Mutating a minibinder against Paenibacillus aquistagni thioredoxin

The target was thioredoxin from Paenibacillus aquistagni: MNEVSGEQVKAALREGTVLPLMDALYVYSPFCGTCRLAERLLEVVNESLPDCRLMKLNIMRHPDLAAQLRIKSVPCVIKWHSSHPEKQSKYIYAMHSVTHLYEELQGRFDQ

The starting minibinder was: GNKDDQVQMRLVRGYRKLKEKNPDLTDDDMEKAIPKIYPLIKKKYKKQGIEVDEYTQEMIDKVINSPEVDKIVEEVKKKR

All structures and outcomes here came from computer predictions, not from experiments.

The first step was D to I at position 5, in the binder's first helix. D5 hydrogen-bonded to target T34 and rested against target V74. We'd expect this variant to bind more weakly than the starting design, which was kept. It could not be placed reliably on the target, so contacts offered no explanation, but a branched, hydrophobic side chain may have suited this partly polar spot poorly.

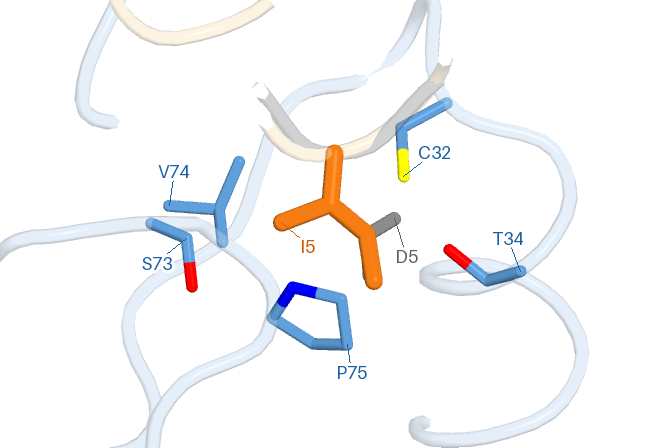
D to I at position 5 near target T34 and V74, with the old side chain gray, the new one orange and target residues blue. Only one of the repeated predictions is pictured each time, with dashes for its possible hydrogen bonds; a bond that most other predictions lack is treated as absent in the text.

Next came R to P at position 16, where the first-helix arginine lay against target P63. In the predictions, this variant performed worse than the starting design and was dropped. Its binding position was uncertain. Proline lacks the backbone NH that a helix needs, so a distorted helix was a plausible cause.

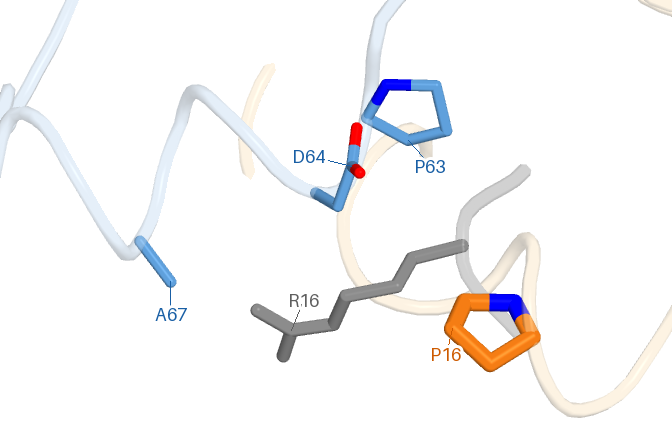
R to P at position 16, with target P63, D64 and A67.

In the second helix, I to T at position 34 changed a residue touching target F31 and M60. Compared with the starting design, its predicted binding was judged far better, and it became the best design so far. The threonine kept both contacts, while binder M30 gained contacts with target R61 and P63, and binder P35 with target F31. The smaller side chain probably let this helix settle closer to the target.

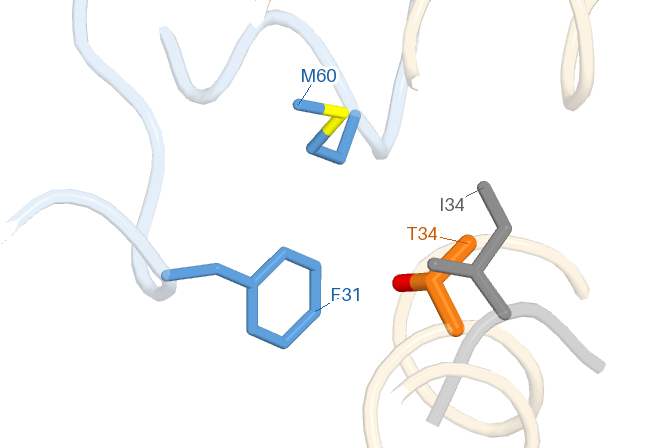
I to T at position 34, with target F31 and M60.

On that background came D to Q at position 5, where the aspartate now only grazed target T34, S73, V74 and P75. The predicted effect was a probable wash, so D5 stayed. The glutamine leaned on target S73, apparently trading one modest polar contribution for another.

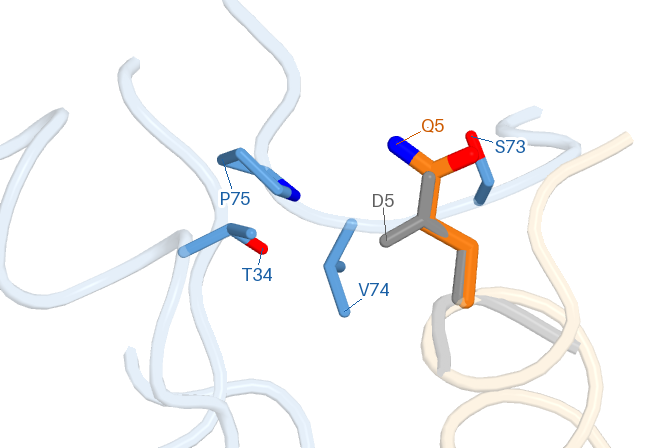
D to Q at position 5, with target T34, S73, V74 and P75.

Y to R at position 38 replaced a second-helix tyrosine lying against target F31. We'd expect much weaker binding than for the best design so far, and the mutation was discarded. The arginine still reached F31, so contact alone did not explain the drop. A flexible, charged chain was probably a poorer partner for the phenylalanine than a flat ring.

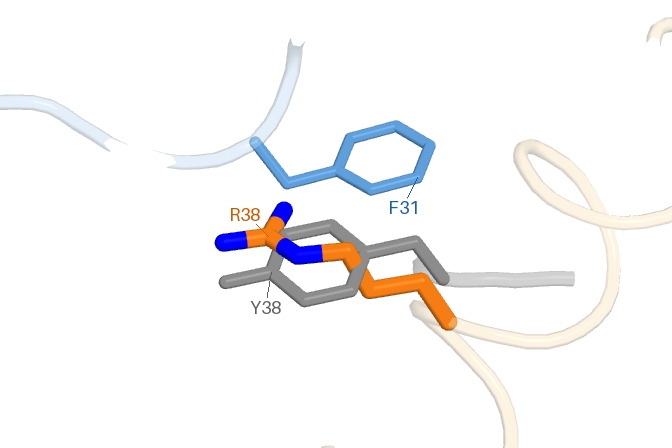
Y to R at position 38, with target F31.

The following step was D to E at position 4, near the start of the first helix, where the aspartate brushed target C32, G33 and T34. This variant performed better in the predictions than the best design so far and took its place. The glutamate itself only skimmed target F31, but neighboring binder D5 gained a hydrogen bond to the backbone of target G33 and closer contact with target T34. The benefit may have been indirect, with the more helix-friendly glutamate helping to position this end of the helix.

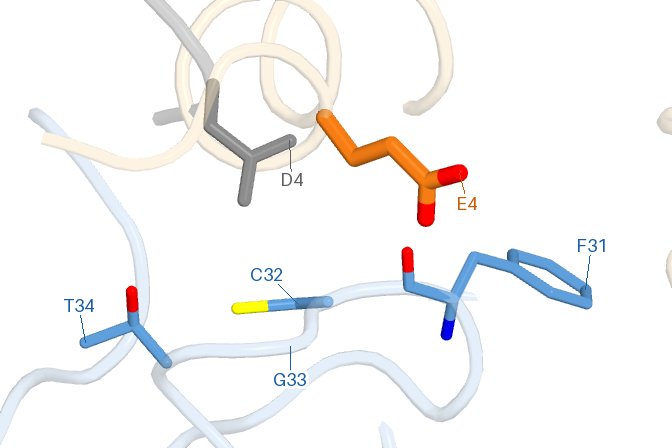
D to E at position 4, with target F31, C32, G33 and T34.

E to H at position 31 altered a second-helix glutamate that lay along target R61 and formed a salt bridge with it. Set against the best design so far, its modelled binding was judged worse, so E31 remained. The histidine touched R61 without the salt bridge, and losing that charge pairing was the likely cost. Elsewhere, binder D27 slipped off R61 and came near the like-charged target E7, while binder E4 took over the bond to target G33 from D5.

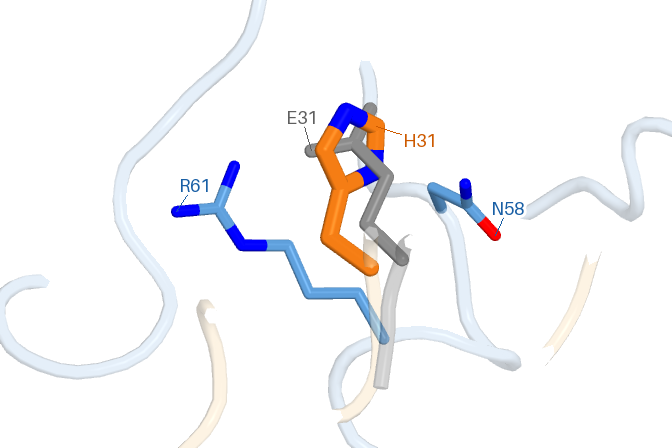
E to H at position 31, with target N58 and R61.

Then came Y to H at position 38, changing the tyrosine beside target F31. The prediction pointed to a probable wash, and the tyrosine was retained. Histidine held the F31 contact, and the bond to target G33 again passed from binder D5 to E4. Alongside the arginine result, this suggested that an aromatic ring mattered here more than tyrosine's size or hydroxyl.

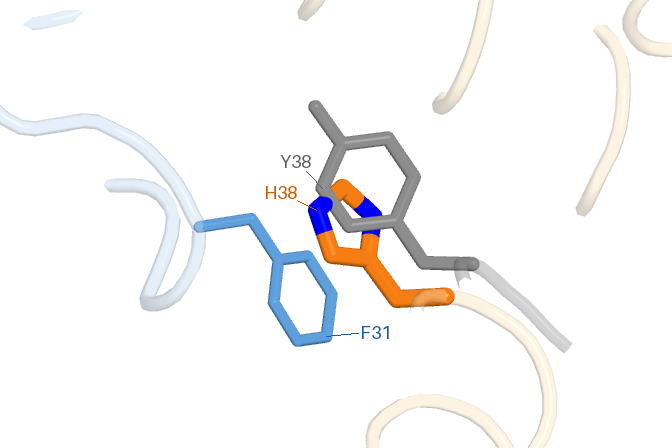
Y to H at position 38, with target F31.

M to G at position 30 removed a second-helix side chain resting on target R61 and P63. We'd expect this variant to bind far more weakly than the best design so far, so it was set aside. Glycine made no lasting contact, and binder K19 lost its salt bridge to target D64. The mutation probably left a gap in the interface and loosened the helix too.

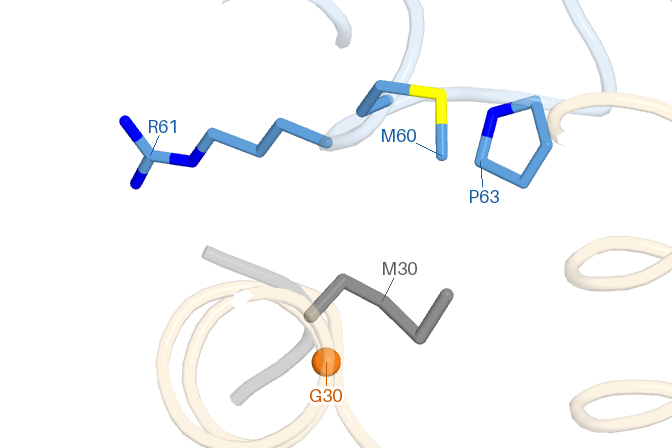
M to G at position 30, with target M60, R61 and P63.

Back in the first helix, Y to S at position 15 changed a tyrosine covering target M60 and P63. Against the target, the variant was predicted to perform far worse than the best design so far and was not kept. Serine touched only P63, and binder Q8 no longer nestled against target S29. A small polar group likely could not cover the hydrophobic surface that the ring had buried.

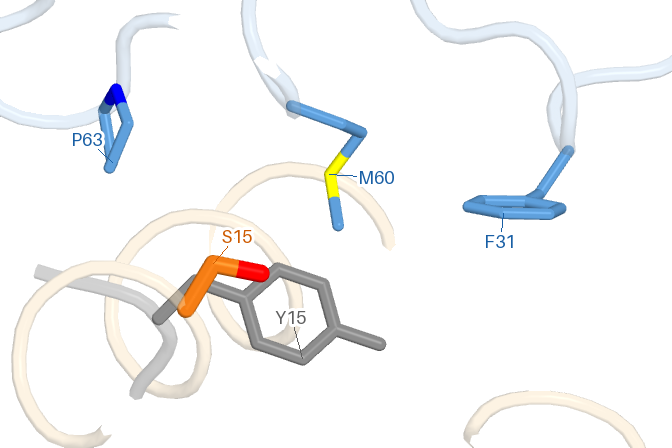
Y to S at position 15, with target F31, M60 and P63.

The next mutation was M to I at position 30, again replacing the methionine on target R61 and P63. Its computed binding was judged far worse than that of the best design so far, and M30 stayed. Isoleucine made only glancing contact with target M60 and R61 and missed P63. Taken with the glycine result, this suggested that the site needed methionine's long, flexible reach, and that being hydrophobic was not enough.

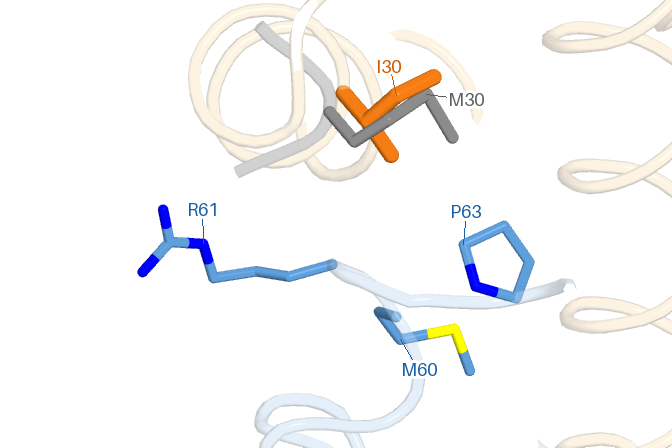
M to I at position 30, with target M60, R61 and P63.

D to Q at position 5 was then tried with binder E4 present. Here D5 hydrogen-bonded to the backbone of target G33 and T34 and to the T34 side chain. The prediction was a probable wash, leaving the best design so far unchanged. Glutamine gave up those bonds, but E4 formed its own to target G33 and T34 and met target C32. The two neighbors seemed able to cover for each other.

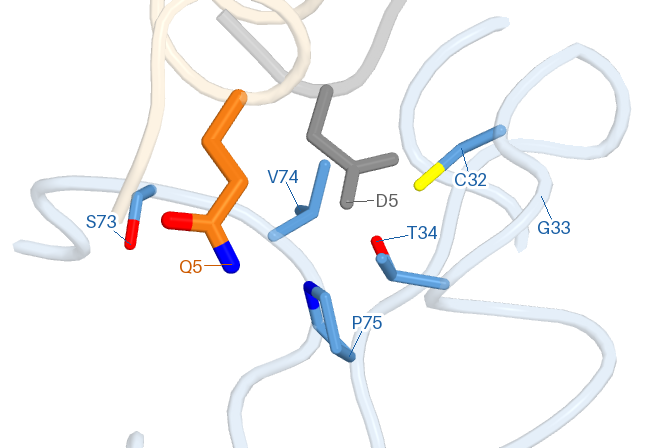
D to Q at position 5, with target G33, T34, S73, V74 and P75.

V to N at position 12 changed a first-helix valine tucked against target I59, M60 and P63. We'd expect far weaker binding than for the best design so far, and the valine was kept. No dependable bound arrangement emerged. Asparagine would presumably have had to shed water on a hydrophobic patch offering its amide few hydrogen bonds in return.

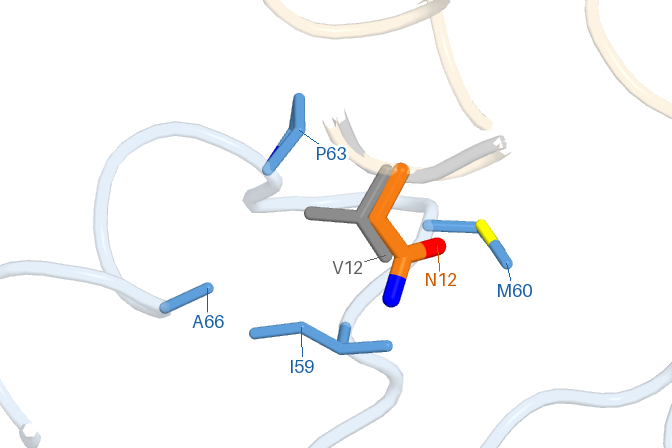
V to N at position 12, overlaid on the earlier design's pose, with target I59, M60, P63 and A66.

P to N at position 35 replaced a second-helix proline touching target F31. This variant was predicted to perform better than the best design so far, and it was carried forward. Asparagine only brushed target P30 and F31, and the bond to target G33 moved from binder D5 to E4. These contacts did not explain the gain, though removing a proline may have relaxed the helix.

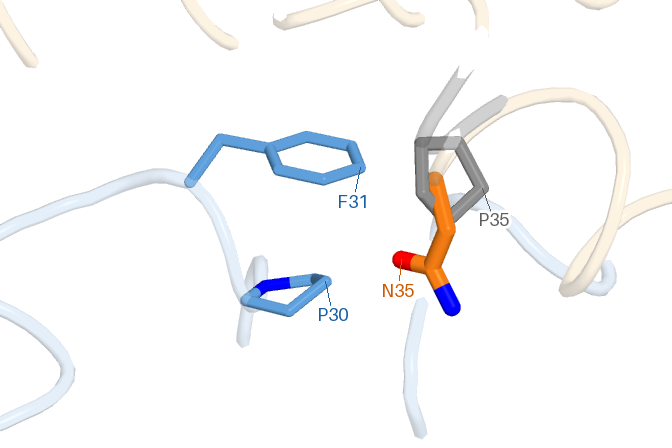
P to N at position 35, with target P30 and F31.

From there, D to I at position 27 changed an aspartate early in the second helix that touched and hydrogen-bonded to target H62. Compared with the best design so far, its predicted binding was judged worse, and it was dropped. Isoleucine touched target E7, R61 and H62 without the hydrogen bond, and binder T34 lost contact with target M60. A bulky hydrophobic group among these polar residues may have nudged the helix out of place.

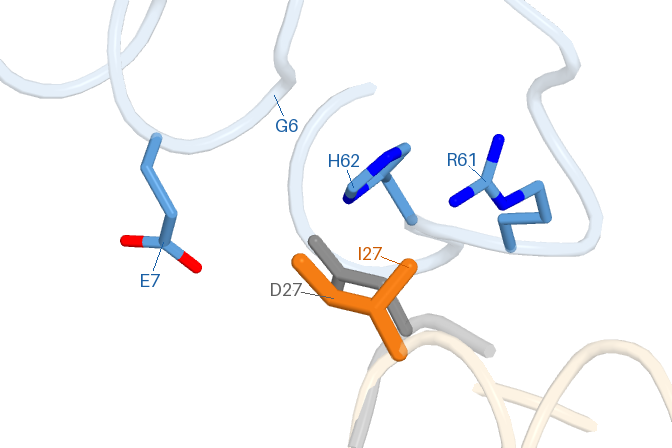
D to I at position 27, with target E7, R61 and H62.

V to K at position 12 revisited the valine against target I59, M60 and P63. The prediction was a probable large impairment relative to the best design so far, so V12 remained. The variant's placement on the target was unreliable. As with asparagine, a polar group likely clashed with the hydrophobic surroundings, here with extra length and a charge to bury.

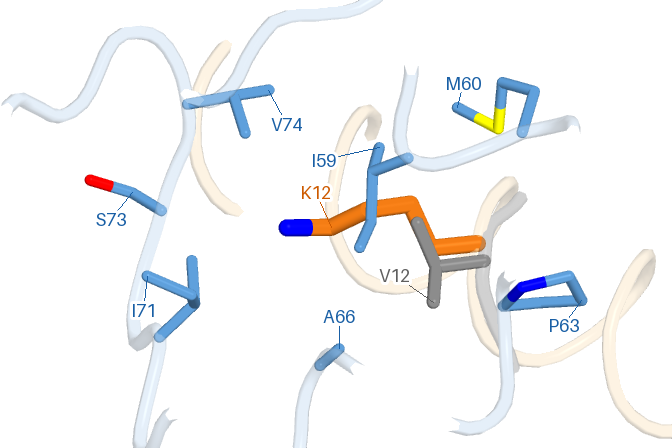
V to K at position 12, overlaid on the earlier design's pose, with target I59, M60, P63 and V74.

M to A at position 9 shortened a first-helix methionine lying along target I71, K72 and S73. We'd expect binding to be much weaker than for the best design so far, and the mutation was not adopted. The modelling gave no trustworthy complex. Alanine suits helices well, so the likelier problem was that it was too short to reach this target loop.

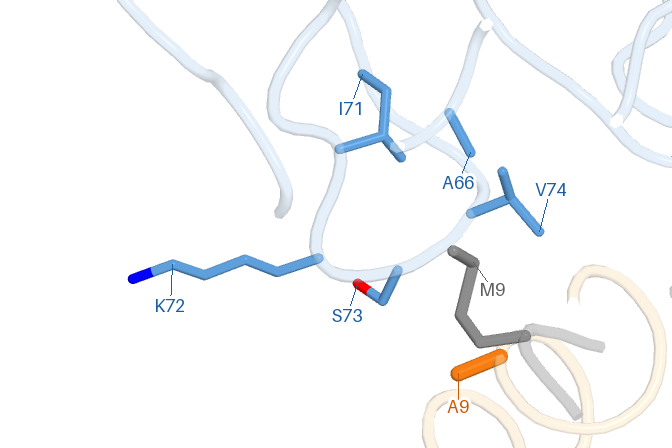
M to A at position 9, overlaid on the earlier design's pose, with target I71, K72 and S73.

D to N at position 27 removed the charge from the aspartate bonded to target H62. In the predictions it performed on par with the best design so far, and D27 was retained. Asparagine stayed against H62 without the hydrogen bond. Neither charge nor bond therefore seemed essential, which pointed to shape or hydrophobicity as the trouble with isoleucine.

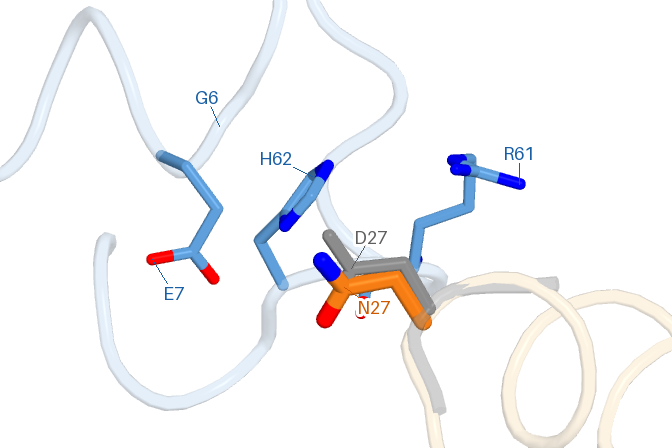
D to N at position 27, with target E7, R61 and H62.

E to W at position 31 replaced the glutamate paired with target R61. Its modelled binding was judged far worse than that of the best design so far, and it was discarded. Tryptophan spread across target P30, N58 and R61 but, like histidine, made no salt bridge. The wider contact apparently could not replace the charge pairing, and the bulk may have added to the cost.

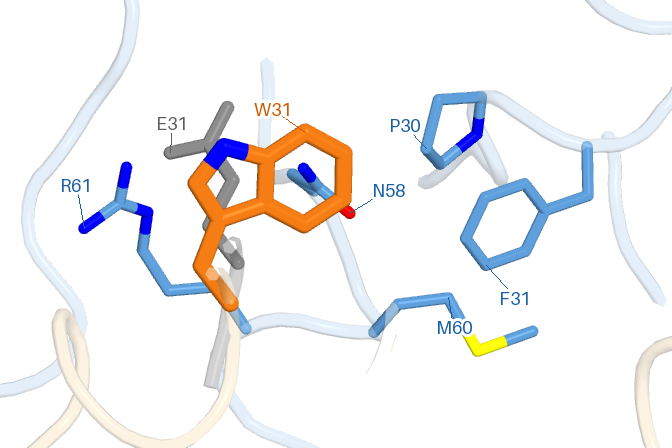
E to W at position 31, with target P30, N58 and R61.

The best design overall carried D to E at position 4, I to T at position 34 and P to N at position 35. It was predicted to bind far better than the start, with a confidently modelled interface. Its sequence was: GNKEDQVQMRLVRGYRKLKEKNPDLTDDDMEKATNKIYPLIKKKYKKQGIEVDEYTQEMIDKVINSPEVDKIVEEVKKKR

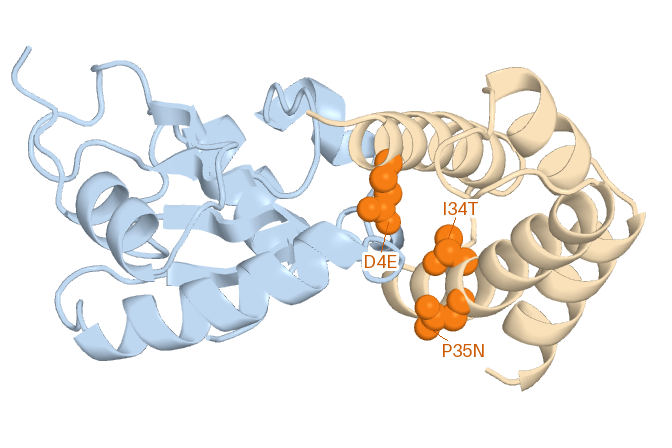
The whole final complex, with the target pale blue, the binder pale orange and side chains that differ from the start as orange spheres.

For this target, the predictions favored covering the hydrophobic surface around its I59, M60 and P63 with a compact nonpolar residue at binder position 12, a large ring at 15 and a long, flexible methionine at 30. Binder M9 supplied similar reach toward target I71 through S73. Beside target F31, they favored an aromatic ring at binder position 38, threonine over isoleucine at 34 and asparagine over proline at 35. Binder Q8 hydrogen-bonded to target S29 and the F31 backbone, but was never mutated, so its importance was untested.

Around that core, the predictions favored an acidic residue at binder position 31 to pair with target R61, a small polar one at 27 beside target H62, and glutamate at 4 with a polar neighbor at 5 near target G33 and T34. They argued against polar or charged residues at binder position 12, shorter side chains at 9, 15 or 30, isoleucine at 5 or 27, proline at 16, arginine at 38, and trading the salt bridge at 31 for a ring.